# Fitting a nanobody to a DUF4102 domain

A surface that mixes oily and charged side chains poses an awkward chemical problem. Covering the oily ones is favorable, but covering a charge strips away its water, and the binder must offer something in return. Our site, on a DUF4102 domain-containing protein from Pseudomonadota, is such a mixture, spread over helices and a neighboring loop.

Target sequence: MKFDARRAKLLQPQQHIAFDDFPGLRLEATATRRTWTYRYRSPLDGHMRQIKLGDWPAMPLAAAVVKWETKRGIRDTGEEALSH

Starting nanobody (VHH): DVQLQASGGGSVQAGGSLRLSCVASQNLSSSYSVGWYRQVPGSQRERVALIVRTIIHYAGSVEGRFTISRDNAKNSIYLQMNNLKPEDSAVYYCRAYDKSTYWGQGTQVTVSS

Here is the predicted structure of the unmutated complex.
């Protein structure tokens, strides 16, 4: 689990960093932004979902993981982990 | 199913300390997040402390006073609570989560002025 700020800064548009320890958590890049997202297959209907958790570096990895854990728990209860 | 047994609550004067324990009925794999939550009557259960892999998170109201720890060899989760305040009074619940959520039965903490 070694997230590296250098990797995050060098990330090219449309690339992402994924995390084996946090399935579905990604840091996604545009030309100007680095965004934490959670991607998952909904257990309710089988469709892929994606929600925004926050922006790096204002939101560090630890905060993103806490939000990821919360959203993943909501997914598993059968409620959607959509951006509500 | 995982069963969690919480203990260690009690009454203490402000400024005091308590240590909560939570024993799981089986080993929890590293994929489980574990935590402590608290609830006062009429309010929602609030997260106090969380361990996810190597990441530890505290509610701002308890940071610097509370310490969560985990002993996988003993299937146990702990909450060391120092410098307790009356607003810390609540029922404290341990939680373990992977695909399913498991809660302890709760242990009452009462802090008097």

Every structure and outcome here is computed, not measured. Residues are numbered sequentially along each chain, without an antibody numbering scheme.

At the start, the binder's CDR2 loop covers the target's F22, A62, V65 and V66 and reaches D21. The binder's S33, R47 and R95 meet the target's E69, while binder Y97 lies along target R72, G73 and D76. Each candidate is built on the running best and compared with it.

## 1. I56L

Given I56L, the model would expect improved binding. This CDR2 position makes no steady contact with the target as either isoleucine or leucine, so contacts do not explain the gain. Moving the side chain's branch point may help the loop settle. I56L joins the running best.

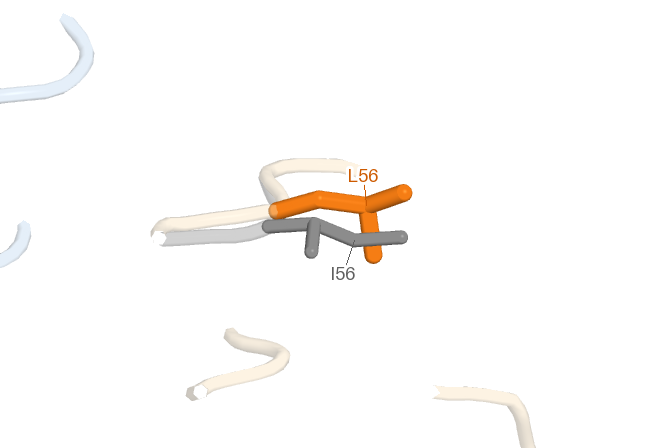
The I56L edit, with the old side chain gray and the new one orange; target residues, blue in these close-ups, are too distant to appear. In every panel, a dashed line is a polar contact in that particular model; the text follows the consensus of the predictions, so the two can differ.

## 2. R95E

Where R95E is made, predicted affinity falls steeply. The arginine, in CDR3, forms a salt bridge with the target's E69. With glutamate, the model cannot place the binder confidently, plausibly because attraction has become repulsion. R95 stays.

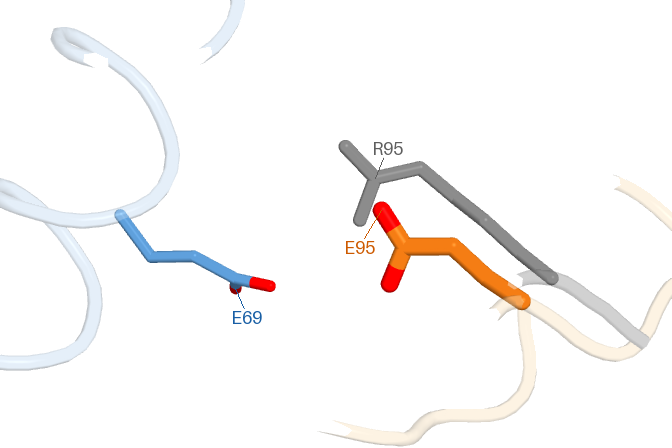
R95E beside the target's E69.

## 3. L50V+R53N

The L50V+R53N variant is predicted to associate far less readily than the running best. In CDR2, L50 rests against the target's V66 and E69, whereas the shorter valine only grazes V66. Asparagine at 53 still touches target F22, but replaces arginine's salt bridge to D21 with a hydrogen bond.

Elsewhere, binder R47 gains contact with target V66, and binder Y97 loses its hydrogen bond to the target's G73 backbone. Either edit could be responsible, and neither is kept.

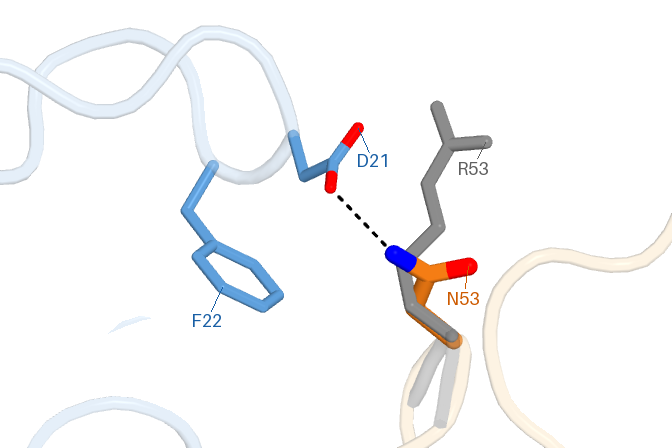
The R53N edit with the target's D21 and F22.

## 4. Y97G

The Y97G form is expected to grip the target much less tightly. This CDR3 tyrosine lies against the target's R72, G73 and D76, hydrogen bonding to D76 and to the backbone of the other two. Glycine only brushes R72, so the loss of both packing and polar contacts probably accounts for the drop. Y97 stays.

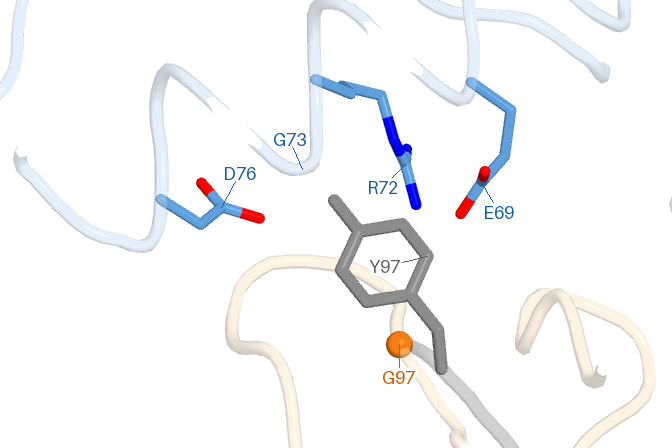
Y97G with the target's E69, R72, G73 and D76.

## 5. S33Y

Given S33Y, the model would expect greatly diminished binding. The small CDR1 serine sits against the target's E69 and hydrogen bonds to it. With tyrosine, the binder adopts a different pose, and the ring meets target G73, I74 and T77. It seems too bulky for the serine's place, and S33 is retained.

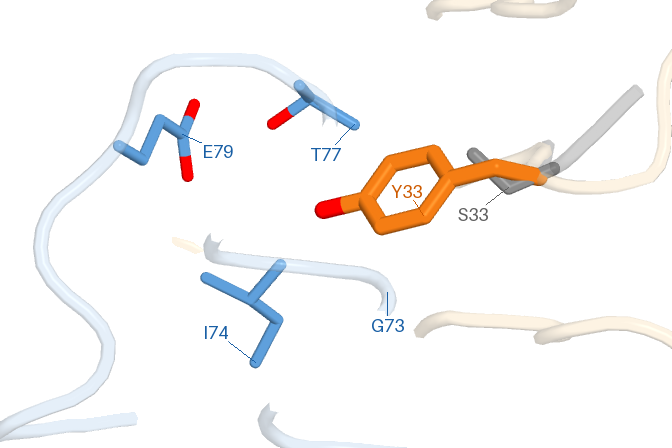
S33Y with the target's G73, I74, T77 and E79, the old binder laid onto the new pose.

## 6. L50I

Where L50I is made, predicted affinity climbs. Isoleucine keeps leucine's contact with the target's E69 but gives up V66, and the binder's framework R47 loses its salt bridge to E69. These losses do not explain a gain, though isoleucine's branching may suit the local backbone. The running best now carries L50I and I56L.

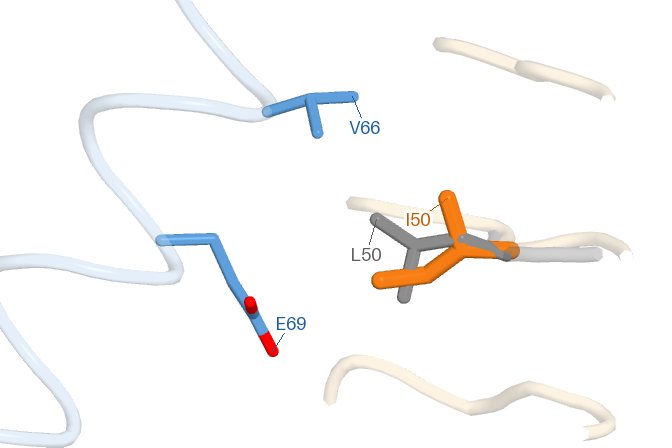
L50I beside the target's V66 and E69.

## 7. K99G

The K99G variant should associate far less readily, according to the model. This CDR3 lysine only skims the target's D76, yet with glycine no reliable pose emerges. So faint a contact hardly explains the result. Glycine may loosen the loop, or the positive charge may matter near an acidic surface. K99 stays.

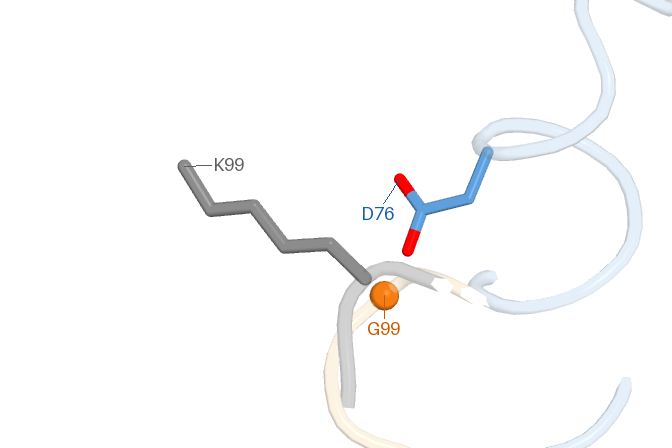
K99G near the target's D76, with the variant laid onto the earlier design's pose.

## 8. R53K+Y97T

The R53K+Y97T form is predicted to hold the target much less tightly. Lysine at 53 still lies against the target's D21 and F22, but without the salt bridge. Threonine at 97 loses the tyrosine's packing and hydrogen bonds and only just reaches target E69. Binder V52 gains contact with target W68.

The short threonine recalls Y97G, but the effects of these edits cannot be separated. Both are dropped.

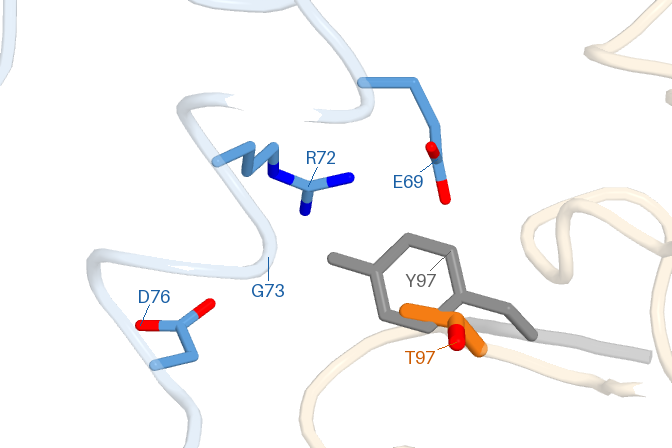
The Y97T edit with the target's E69, R72, G73 and D76.

## 9. Y97R

Given Y97R, the model would expect essentially unaltered binding. Arginine gives up the tyrosine's hydrogen bonds and its contacts with target R72 and D76. It still lies against E69 and G73, and adds a salt bridge to E69 and a hydrogen bond to that residue's backbone.

The binder's R47 trades its hydrogen bond with target T70 for contact with V66, while binder V52 and I55 pick up target W68 and F22, respectively. One polar network apparently substitutes for another. The running best keeps Y97.

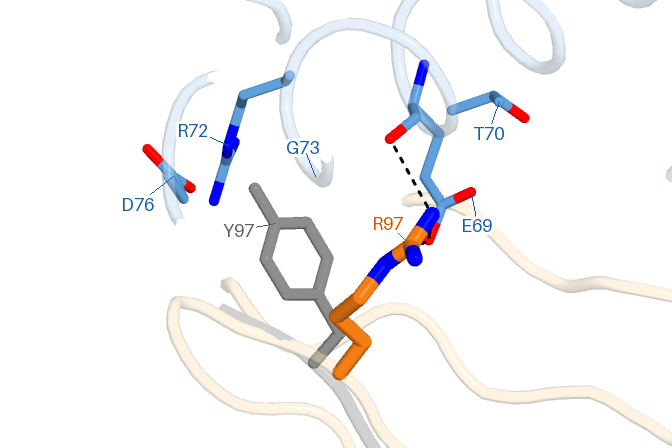
Y97R with the target's E69, T70, R72, G73 and D76.

## 10. K99R

Where K99R is made, predicted affinity is roughly preserved. Arginine, like lysine, makes only glancing contact with the target's D76. Together with K99G, this suggests that a long, positive side chain suits the position, without showing whether length or charge matters. The edit is not carried forward.

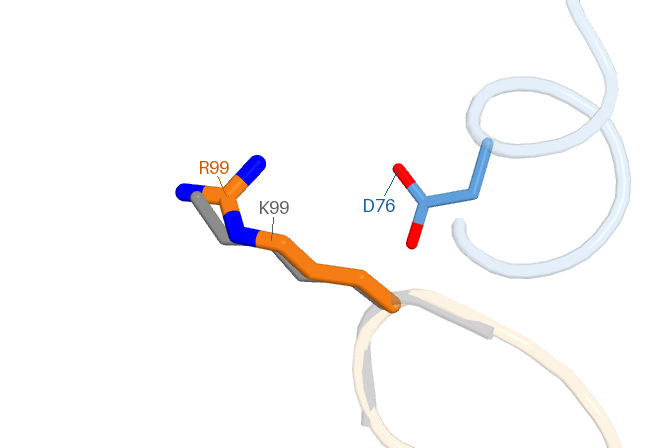
K99R near the target's D76.

## 11. T54D

The T54D variant is modelled as associating less readily than the running best. Neither residue at this CDR2 position touches the target steadily, so contacts offer no explanation. Added negative charge may be unwelcome when the neighboring R53 pairs with the target's D21. T54 stays.

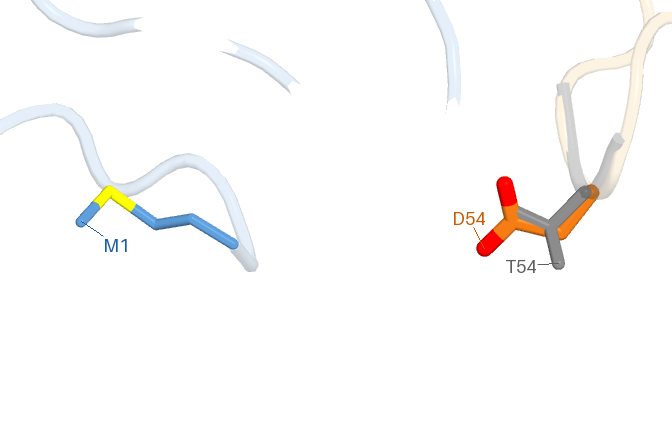
T54D with the target's M1.

## 12. Y97L

The Y97L form is expected to grip less tightly. Leucine keeps contact with the target's E69 and G73, but its hydrocarbon side chain can supply neither tyrosine's hydrogen bonds nor arginine's salt bridge. Binder R47 regains its salt bridge to E69, and the backbone of binder K99 hydrogen bonds to target R75, apparently without making up the difference. The edit is dropped.

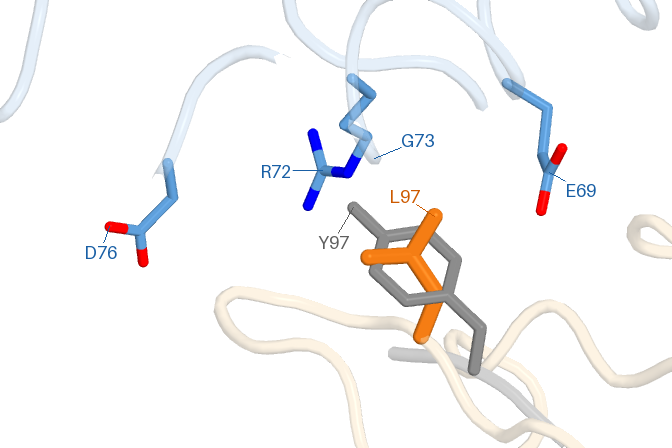
Y97L with the target's E69, R72, G73 and D76.

## 13. D98Y

Given D98Y, the model would expect far weaker binding. The CDR3 aspartate scarcely touches the target's D76, and with tyrosine the binder has no dependable pose. Contacts say little here, but aspartate may help shape the loop that presents R95 and Y97. D98 stays.

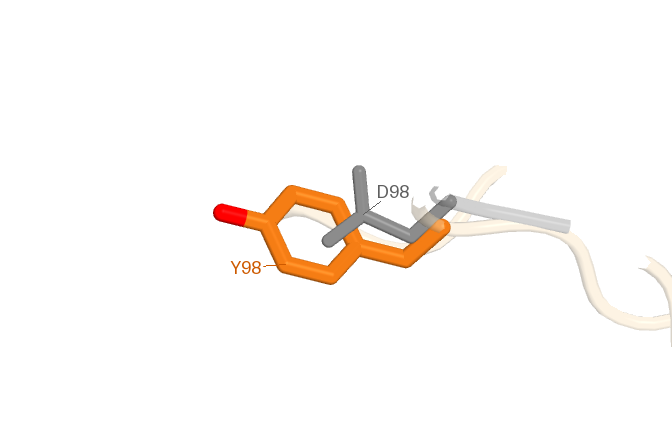
D98Y laid onto the earlier design's pose, with no target residue near enough to draw.

## 14. Y97F

Where Y97F is made, predicted affinity drops sharply. Phenylalanine is tyrosine without the hydroxyl. Its ring still meets the target's E69, R72 and G73, but the tyrosine's hydrogen bonds and D76 contact vanish, while the backbone of binder D98 gains a hydrogen bond to target R72.

Position 97 thus seems to need a polar tip as well as reach, although contacts do not explain why phenylalanine costs more than leucine. The edit is not kept.

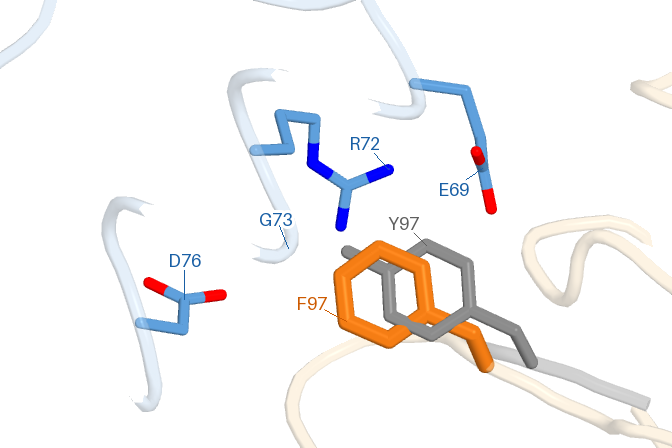
Y97F with the target's E69, R72, G73 and D76.

## 15. S31A+Y97R

The S31A+Y97R variant is predicted to associate more readily than the running best. R97 engages the target's E69 and G73 as in candidate 9, and the binder's R47 and V52 shift as they did there. Position 31, in CDR1, has no steady target contact before or after. Its neighbor Y32, however, now rests against target W68, while binder R53 loses its salt bridge to D21.

Since Y97R alone is about neutral on the same background, S31A appears to tip the balance, perhaps by repositioning CDR1. Whether it would help without R97 is untested. Both edits join the running best.

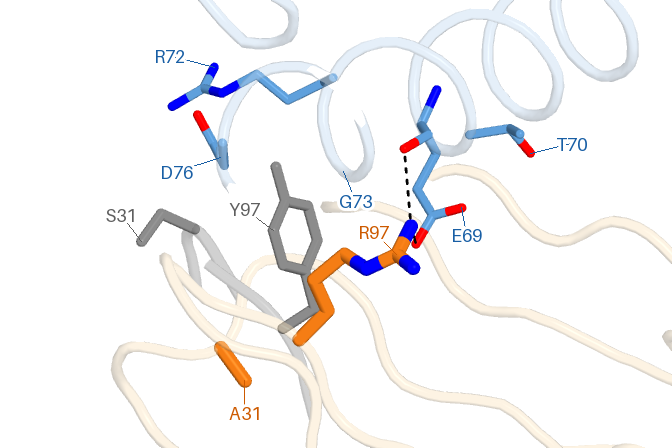
S31A+Y97R with the target's E69, T70, R72, G73 and D76.

## 16. I50S

The I50S form is expected to hold the target less tightly. Isoleucine presses against the target's E69, while serine merely brushes V66. Binder R47 recovers its salt bridge to E69 and its hydrogen bond to target T70, but these do not appear to offset the lost packing. I50 stays.

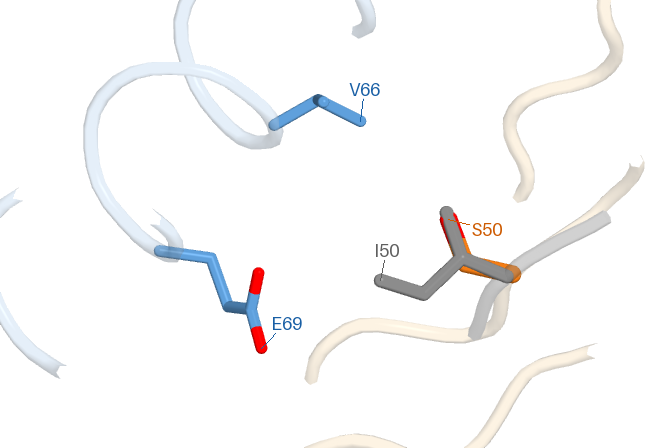
I50S beside the target's V66 and E69.

## 17. I50V

Given I50V, the model would expect diminished binding. Valine is hydrophobic and branched like isoleucine, but one carbon smaller. It too loses the target's E69 and only grazes V66. Leucine and isoleucine both reach E69, so length seems to matter here. The edit is dropped.

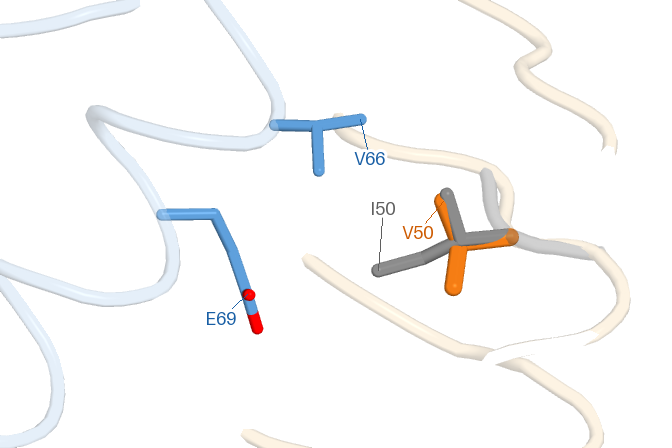
I50V beside the target's V66 and E69.

## What this target wants

The overall best is candidate 15, which carries S31A+L50I+I56L+Y97R. Its modelled interface is confident, and its predicted binding is far better than the starting design's.

Final nanobody: DVQLQASGGGSVQAGGSLRLSCVASQNLSSAYSVGWYRQVPGSQRERVAIIVRTILHYAGSVEGRFTISRDNAKNSIYLQMNNLKPEDSAVYYCRARDKSTYWGQGTQVTVSS

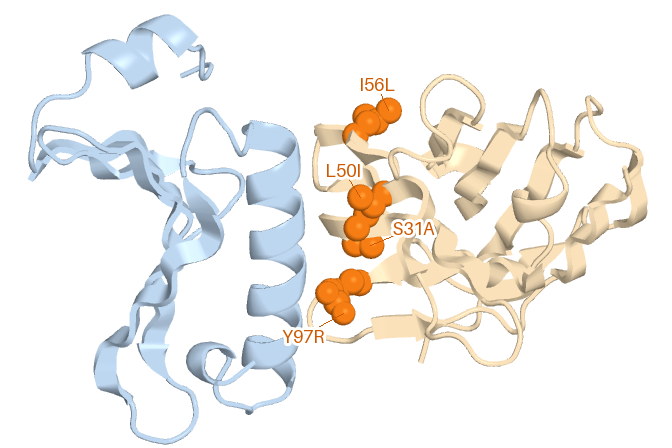
The whole final complex, with the target pale blue, the binder pale orange and side chains that differ from the start as orange spheres.

The predictions favor surrounding the target's E69 with complementary binder side chains: a small hydrogen-bonding serine at 33, arginine at 95, and isoleucine at 50 for packing. Binder position 97 appears to need reach and a polar tip, supplied by either tyrosine or arginine.

The target's hydrophobic patch, comprising F22, A62, V65, V66 and W68, is covered by the binder's Y32, R47, V52, R53, I55 and H57. None of these is edited alone, so their individual preferences remain open. R53 also hydrogen bonds to the target's D21 backbone, with no salt bridge in the final design.

Among binder positions with little direct contact, the predictions favor leucine at 56, alanine at 31 alongside R97, aspartate at 98, and lysine or arginine at 99. They disfavor acidic replacements at 54 and 95, tyrosine at 33 or 98, glycine at 99, short side chains at 50, and short or purely nonpolar ones at 97.